Biochemist: The target is a STAS/SEC14 domain-containing protein from Thalassomonas.

Target sequence: MPYFCTWEAKGVYLRFSGVVTLAEVTESDDAMYEDPRFADIDYFIWDASKVTSLSLSDTQVDITAVRDMRVSLKKDRLKCAFIATEQRLIKQLEQYLEKTKALKICWQMALFQDIDRARQWLSE

Starting antibody Fv, numbered sequentially along each chain: VH: EVQLVESGPSLVKPSQTLSLTCSVTGDSISGDHWNWIRKFPGNKLEFMGYIDKDGDTYYKPSLKSRISITRDTSKNQYFLQLNSVTAEDTATYYCARDFDVDGDAIGAFEYWGQGTSVTVSS VL: DIQMTQTTSSLSASLGDGITISCRASQDILASINWYQQKPDGTVKLLIYYGIFLFSGVPSRFSGSGSGTDYSLTISNLEQEDIATYFCQQTESKPVTFGGGTKLEIK

Here is the predicted structure of the unmutated complex.
């Protein structure tokens, strides 16, 4: 499995490893967005602590950001925590977050270096 | 470099069928979405339809009864047929490829042909 | 079908000016708007996709903005090569539809 997904009482936890592709991002997002439980979650954790890079072009990141923004118009309350430790990956995720902000995504999104800080933020 | 070139008659009589060819180089038409768009006198652009990577078609509803888009992947060409033309079909016809990100067309037209002018007149 | 309206059919401006071209959709298009340039020789190029993203090779003096039903293309520091007709296009709903175009002339 290219990723691990766990549904929690009020959220979803996704964990990736290695090099992440557009296909993996699209498949995991579609599986979550299409699940009936998605309407009822308050948060989403994208755990990339074992990811070395995103194998996505700038254009592929644009499209991903658009897809997420469009979903946020129908599911407007969501906290999204991204976890990364590798500096190159952190930079790539920051670019993604800038694009979603430029698109005026409805979700609250933040990047952390460890899951404890992410969970603390999600409880606020 | 992807290039699209339209070819076909520049004059068609009313009630006849307009047949155009788009010849594609620099990419395979087995992928992506391949479109026909026309520009009327007065600069009005109209999307007509496409053929996708699976060979399935979509047609603008107002044209659906008269339009056919097909392809020949061995020649790397796709085609427009527009039946029962009238003077209102006088336009410049363009073929265009969707901007495609890893097999997902986004509905923007990245490459356009130069266009071919077609007059429908007696 | 979603109607796209460019109320300004032509603009005249001087080299070095900035201009804004407006486009209105008949319903919310969720930032699913693209912008094209058609040069006098007939050549068509994609400038902006999904409201704000610059297509590869397009100068940064082009930018897009807007939301909901109201969108704009801004061209700063106008150059002679910008003489063209500019079209907006929505991709939210099939069939995709275009605005009527805005012709830019440089005096």
């Amino acid at each position: 499995m290219p990723y691990f997904c766990t549904w929690e009482a009020k959220g979803v936890y996704l964990r990736f490893s290695g090099v992440v592709t557009l296909a993996e991002v699209t498949e995991s997002d579609d599986a979550m967005y299409e699940d009936p439980r998605f309407a009822d979650i308050d948060y989403f954790i994208w755990d990339a602590s074992k990811v070395t890079s995103l194998s996505l072009s700038d254009t592929q990141v644009d499209i991903t950001a658009v897809r997420d923004m469009r979903v946020s118009l129908k599911k407007d309350r969501l906290k999204c925590a991204f976890i990364a430790t590798e500096q190159r990956l952190i930079k790539q995720l920051e670019q993604y977050l800038e694009k979603t902000k430029a698109l005026k995504i409805c979700w609250q999104m933040a990047l952390f270096q460890d899951i404890d800080r992410a969970r603390q933020w999600l409880s606020e | 470099e992807v290039q699209l070139v339209e070819s076909g008659p520049s004059l068609v009589k009313p009630s006849q069928t307009l047949s155009l060819t788009c010849s594609v180089t620099g990419d395979s038409i087995s992928g992506d979405h391949w479109n026909w768009i026309r520009k009327f006198p007065g600069n009005k652009l109209e999307f007509m339809g496409y053929i996708d990577k699976d060979g399935d078609t979509y047609y603008k509803p107002s044209l659906k009864s008269r339009i056919s888009i097909t392809r020949d992947t061995s020649k790397n060409q796709y085609f427009l047929q527009l039946n029962s033309v009238t003077a209102e079909d006088t336009a410049t016809y363009y073929c265009a490829r969707d901007f495609d990100v890893d097999g997902d067309a986004i509905g923007a037209f990245e490459y356009w042909g130069q266009g071919t002018s077609v007059t429908v007149s007696s | 079908d979603i109607q796209m309206t460019q109320t300004t059919s032509s603009l005249s401006a001087s080299l070095g000016d900035g201009i804004t071209i407006s486009c209105r959709a008949s319903q919310d298009i969720l930032a699913s708007i693209n912008w094209y340039q058609q040069k006098p020789d007939g050549t068509v190029k994609l400038l902006i996709y999904y409201g704000i993203f610059l297509f590869s090779g397009v100068p940064s003096r082009f930018s897009g903005s807007g939301s909901g039903t109201d969108y704009s293309l801004t061209i700063s520091n106008l150059e002679q090569e910008d003489i063209a007709t500019y079209f907006c296009q929505q991709t939210e709903s099939k069939p995709v539809t275009f605005g009527g175009g805005t012709k830019l002339e440089i005096k």

Structural biologist: All the structures and binding effects here come from computer prediction, not from experiment.

Biochemist: The first trial changes H:Asp32 to Tyr in CDR-H1 and L:Ala31 to Val in CDR-L1. What happens?

Structural biologist: It is a predicted gain, and becomes the reference, our best design so far. L:Ala31 only grazes the target's Met69 (target residues carry no prefix), whereas the larger valine packs against that nonpolar side chain. L:Leu30 shifts from Leu73 to Arg70, adding a backbone hydrogen bond. Neither residue at H:32 makes steady contact, so valine is the likelier contributor, though it is not tested alone.

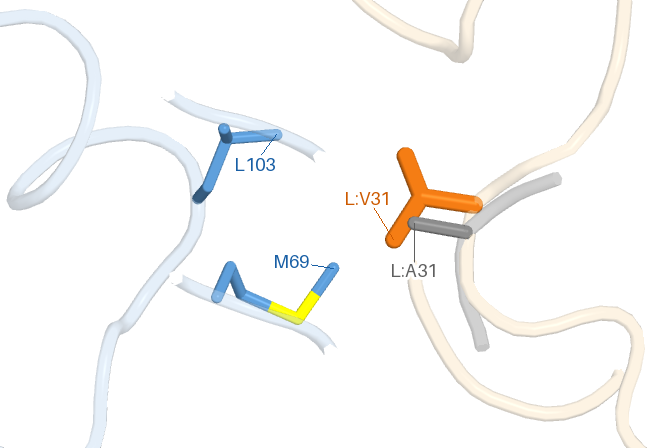
L:Ala31 to Val beside Met69 and Leu103, with the old side chain gray, the new one orange and target residues blue. Here and below, any dashes link polar atoms that lie close in one sampled model; the text counts only contacts that most of the models share.

Biochemist: Next come H:Ser30 to Thr, H:Asp102 to Phe, L:Gly51 to Ala and L:Thr91 to Asn.

Structural biologist: By the model, this design is more likely to bind, so all four carry forward. In CDR-H3, aspartate touches just Leu22, while phenylalanine also reaches Gln60 and Ile63. A ring plausibly suits this largely nonpolar patch better than a charge. The other three make no steady contact, but indirect contributions remain possible.

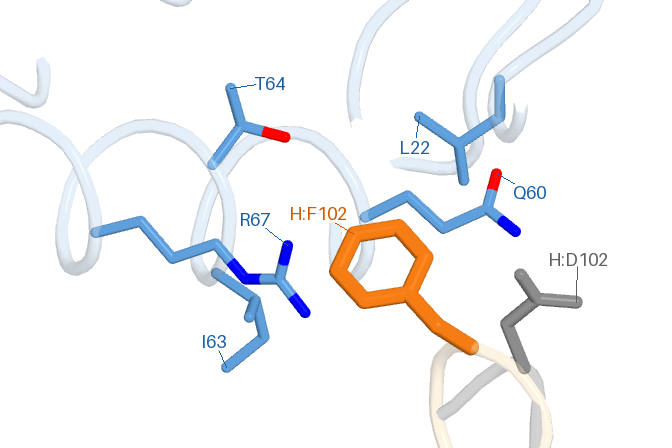
H:Asp102 to Phe, with Leu22, Gln60, Ile63, Thr64 and Arg67.

Biochemist: What about H:Ile106 to Val, also in CDR-H3?

Structural biologist: The prediction is essentially unchanged, and the reference stays. Both side chains merely brush Ile63, so the missing methyl group probably has little to do.

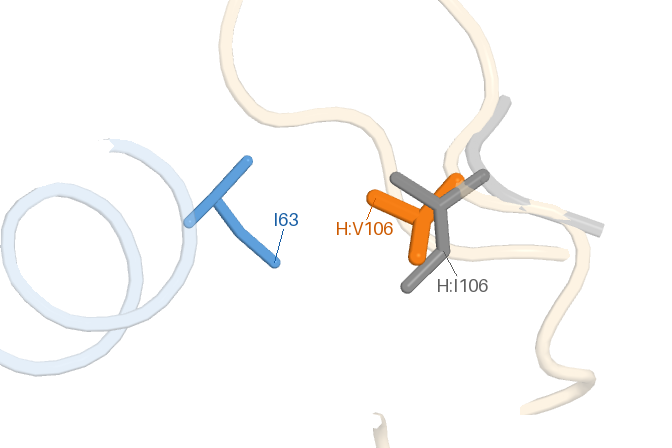
H:Ile106 to Val near Ile63.

Biochemist: And H:Phe99 to Tyr, L:Leu30 to Trp, L:Val31 to Ser and L:Phe53 to His together?

Structural biologist: A large predicted loss, with no reliable placement of the antibody. In the reference, H:Phe99 rests on Thr59, L:Leu30 on Arg70 and Leu73, and L:Val31 on Met69. L:Phe53, in CDR-L2, lies against Asp62, Val66, Lys99 and Leu103. Making these nonpolar contacts bulkier or more polar may spoil their fit, but no single replacement can be blamed.

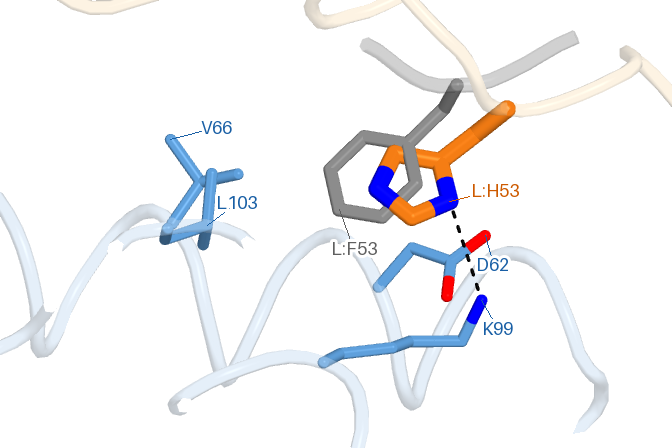
L:Phe53 to His, with Asp62, Val66, Lys99 and Leu103.

Biochemist: How do L:Tyr49 to Asn in the framework and L:Ile52 to Tyr in CDR-L2 fare?

Structural biologist: The pair is far less likely to bind, by the model, which cannot settle on a complex. L:Tyr49 normally hydrogen-bonds to Asp62 and packs against it and Ile63, while L:Ile52 meets Ala102 and Leu103. Asparagine may be too short for the first job, and tyrosine too bulky for the second.

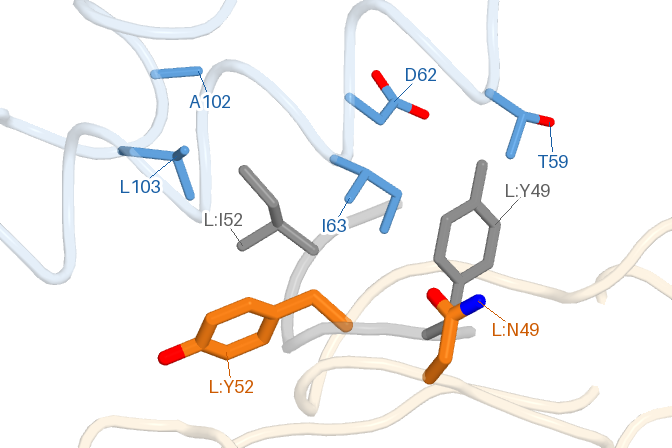
L:Tyr49 to Asn and L:Ile52 to Tyr, with Thr59, Asp62, Ile63, Ala102 and Leu103.

Biochemist: Now take L:Ile29 to Val, L:Tyr49 to Ser, L:Ile52 to Val and L:Phe53 to Tyr.

Structural biologist: That brings a predicted loss, and the antibody sits differently. L:Ser49 gives up the Asp62 bond and only skims Val66. L:Tyr53 now bonds to Asp62, trading Val66 for Ala65. L:Val52 keeps Ala102 and Leu103, and L:29 loses a marginal touch on Arg70. Perhaps the new bond cannot make up for the missing ring at L:49.

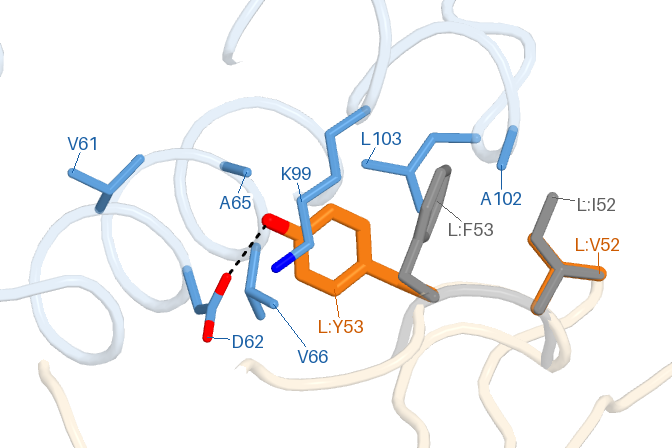
L:Phe53 to Tyr and L:Ile52 to Val, with the old binder laid onto the new pose, near Asp62, Ala65, Val66, Lys99, Ala102 and Leu103.

Biochemist: What of L:Tyr50 to Trp in CDR-L2, with L:Glu92 to Ile in CDR-L3?

Structural biologist: The predicted loss is large, and no trustworthy arrangement emerges. L:Tyr50 ordinarily covers Ile63 and Val66, where tryptophan may not fit. Isoleucine also cannot form the salt bridge that L:Glu92 makes with Arg70. Either could be responsible.

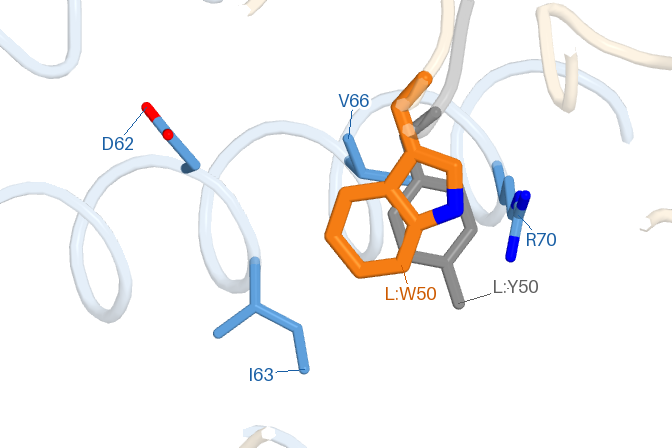
L:Tyr50 to Trp, with Asp62, Ile63, Val66 and Arg70.

Biochemist: And L:Ser32 to Lys alone, in CDR-L1?

Structural biologist: The model makes binding much less likely. Serine hydrogen-bonds to Arg70, whereas lysine presses against it and brings two positive charges close together. Repulsion and the lost bond are the probable causes.

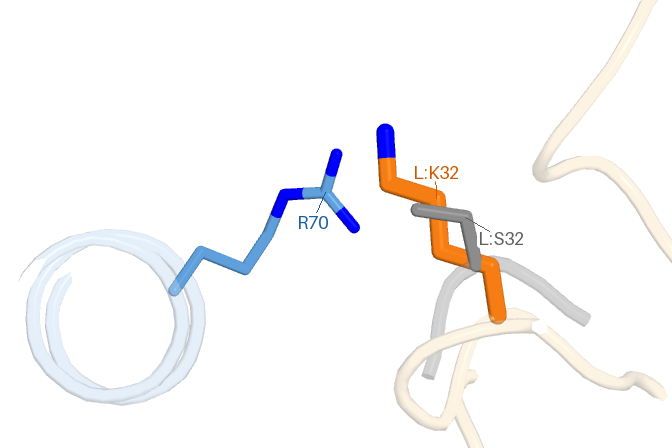
L:Ser32 to Lys beside Arg70.

Biochemist: Suppose we combine H:Phe102 to Trp, L:Ile29 to Val, L:Leu30 to Val and L:Ile52 to Phe.

Structural biologist: The result is a large predicted loss. Tryptophan reaches Thr26, Thr64 and Arg67 while leaving Gln60, but the light chain gives ground. L:Val30 keeps its backbone bond without packing on Arg70 or Leu73, L:Phe52 loses Ala102, and L:Val31 comes off Met69. L:29 stays marginal. The wider reach of one ring apparently cannot offset these losses, if it helps at all.

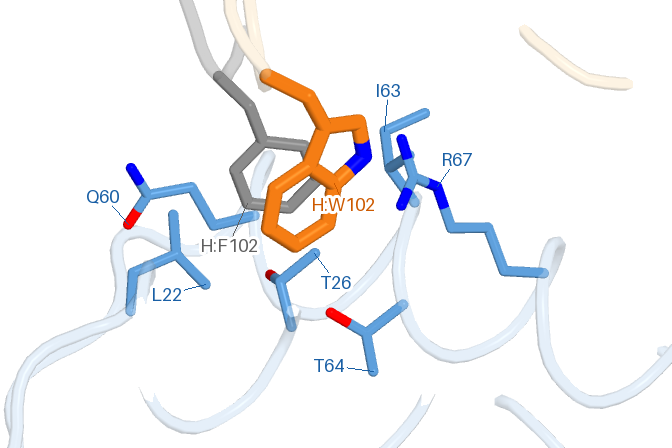
H:Phe102 to Trp, with Leu22, Thr26, Gln60, Ile63, Thr64 and Arg67.

Biochemist: What follows from H:Ile106 to Leu with L:Tyr49 to Asn?

Structural biologist: This design is less likely to bind, by the model. Leucine packs against Ile63 more fully, but asparagine hardly reaches Asp62, losing tyrosine's hydrogen bond and packing. H:Val101 also slips off Thr59 and Gln60. I suspect the shortened L:49, although the pairing leaves that unproven.

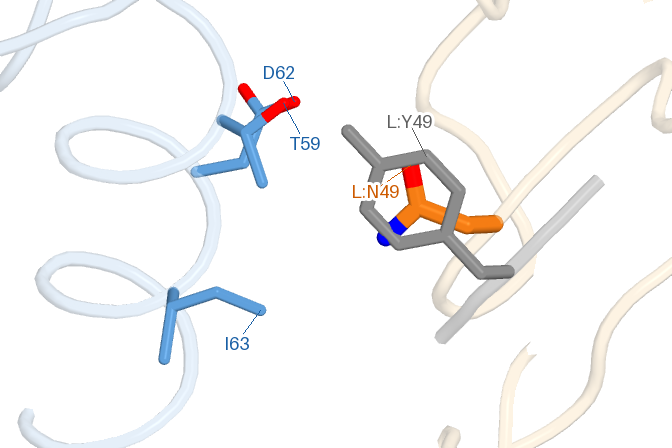
L:Tyr49 to Asn, with Thr59, Asp62 and Ile63.

Biochemist: How about H:Val101 to Pro, in CDR-H3?

Structural biologist: It gives a predicted gain and becomes the reference. Valine packs against Thr59, Gln60 and Ile63. Proline keeps Thr59 and Ile63 and engages Gln60 through a backbone hydrogen bond. Next door, H:Phe102 picks up Thr26, while L:Tyr49 lets go of Ile63. Proline restricts the backbone, so it may hold the loop in a shape that suits these helices.

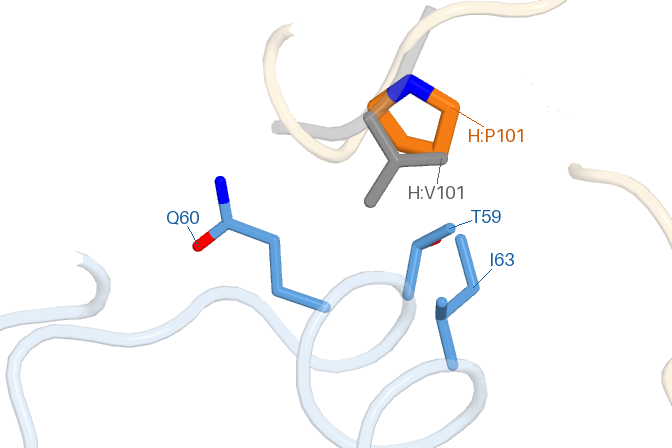
H:Val101 to Pro, with Thr59, Gln60 and Ile63.

Biochemist: Then H:Pro101 to Leu, H:Phe102 to Ile, L:Tyr49 to Arg and L:Ile52 to Val?

Structural biologist: Together they produce a predicted loss. H:Leu101 retains only Ile63. H:Ile102 holds Leu22 and Thr26 and adds Ala23, but abandons Gln60, Ile63 and Arg67. L:Arg49 forms a salt bridge with Asp62 and a hydrogen bond to Thr59, and L:Val52 keeps isoleucine's partners. The poorer CDR-H3 fit may outweigh any benefit from the charge pair.

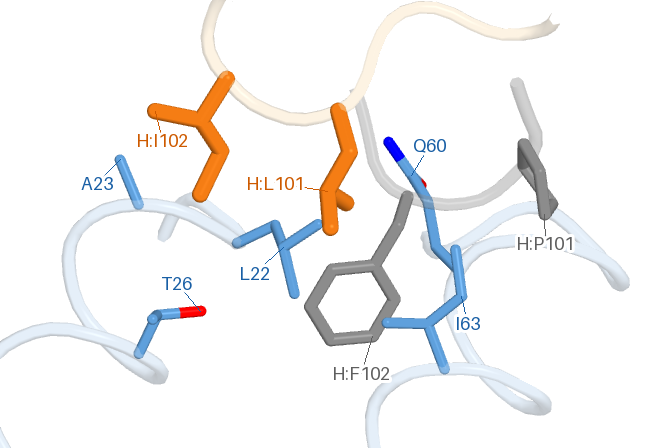
H:Phe102 to Ile and H:Pro101 to Leu, with the old binder laid onto the new pose, near Leu22, Ala23, Thr26, Gln60 and Ile63.

Biochemist: What does L:Val31 to Arg do?

Structural biologist: Binding becomes far less likely, by the model. Arginine still packs against Met69 and even adds a hydrogen bond to the backbone of Leu103, so the contacts do not explain the drop. Confining a long, charged side chain beside nonpolar residues may be costly.

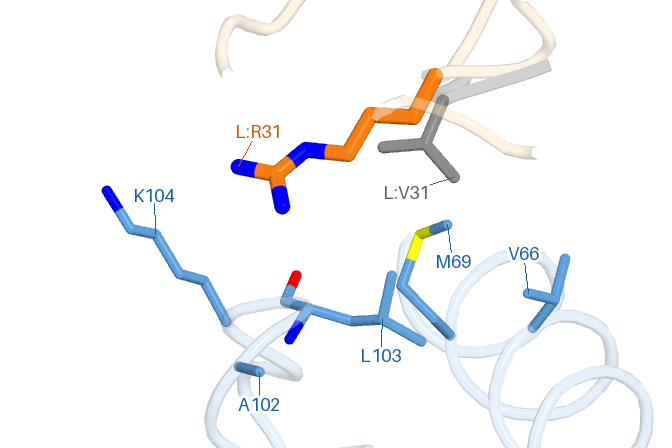
L:Val31 to Arg, with Val66, Met69, Ala102, Leu103 and Lys104.

Biochemist: Consider H:Pro101 to His, L:Ile29 to Pro, L:Ile52 to Trp and L:Glu92 to Gln.

Structural biologist: There is a large predicted loss, and the antibody's position is uncertain. Histidine removes the proline that meets Thr59, Gln60 and Ile63, and neutral glutamine cannot keep the Arg70 salt bridge. Tryptophan may crowd Ala102 and Leu103. L:Ile29 scarcely contacts Arg70, but proline there could distort CDR-L1. These effects cannot be separated.

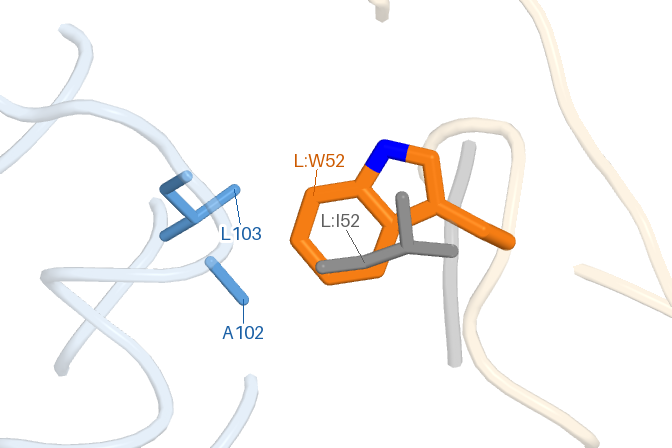
L:Ile52 to Trp beside Ala102 and Leu103.

Biochemist: And H:Phe99 to Leu, in CDR-H3?

Structural biologist: The model predicts a large loss. Leucine still touches Thr59, yet H:Pro101 loses both Thr59 and its bond to Gln60, and H:Phe102 leaves Arg67. The phenyl ring seems to support the rest of the loop, beyond making its own contact.

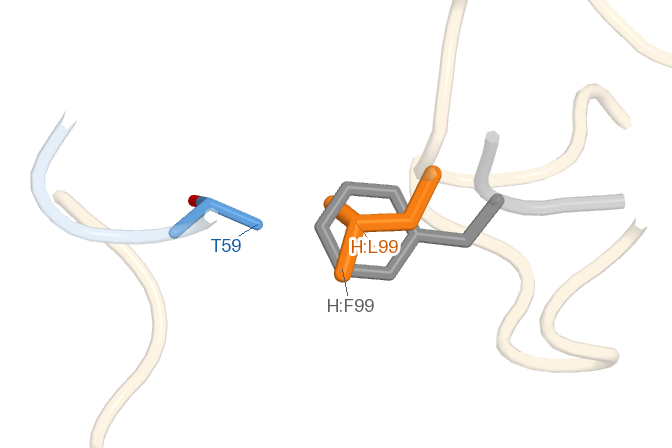
H:Phe99 to Leu beside Thr59.

Biochemist: Which design comes out best overall?

Structural biologist: The reference from the H:Val101 to Pro trial, which also carries H:Thr30, H:Tyr32, H:Phe102, L:Val31, L:Ala51 and L:Asn91. By the model, it is far more likely to bind than the starting antibody, and its interface is confidently predicted.

Final sequence: VH: EVQLVESGPSLVKPSQTLSLTCSVTGDSITGYHWNWIRKFPGNKLEFMGYIDKDGDTYYKPSLKSRISITRDTSKNQYFLQLNSVTAEDTATYYCARDFDPFGDAIGAFEYWGQGTSVTVSS VL: DIQMTQTTSSLSASLGDGITISCRASQDILVSINWYQQKPDGTVKLLIYYAIFLFSGVPSRFSGSGSGTDYSLTISNLEQEDIATYFCQQNESKPVTFGGGTKLEIK

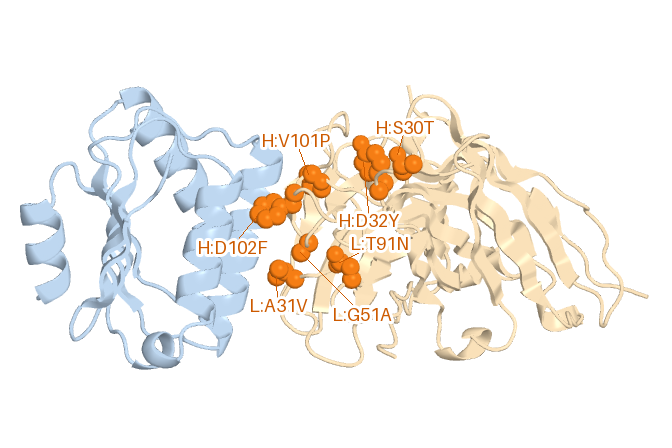
The final complex, with the target pale blue, the binder pale orange and side chains that differ from the start as orange spheres.

Biochemist: So what does this target want from a binder?

Structural biologist: The predictions favor close nonpolar packing on its helices, with polar partners for Asp62 and Arg70. In CDR-H3, that means phenylalanine at H:99 by Thr59, proline at H:101 by Gln60, and phenylalanine at H:102 across Leu22, Thr26, Ile63 and Arg67.

On the light chain, they favor aliphatic L:Leu30, L:Val31 and L:Ile52 against Leu73, Met69 and the Ala102–Leu103 pair, respectively. The rings of L:Tyr50 and L:Phe53 cover Val66, L:Tyr49 bonds to Asp62, and L:Ser32 and L:Glu92 hold Arg70.

Single replacements argue most clearly against lysine at L:32, arginine at L:31 and leucine at H:99. Aromatic residues at L:52, shortening L:Tyr49 and removing the charge at L:92 also look unfavorable, though each appears only alongside other replacements.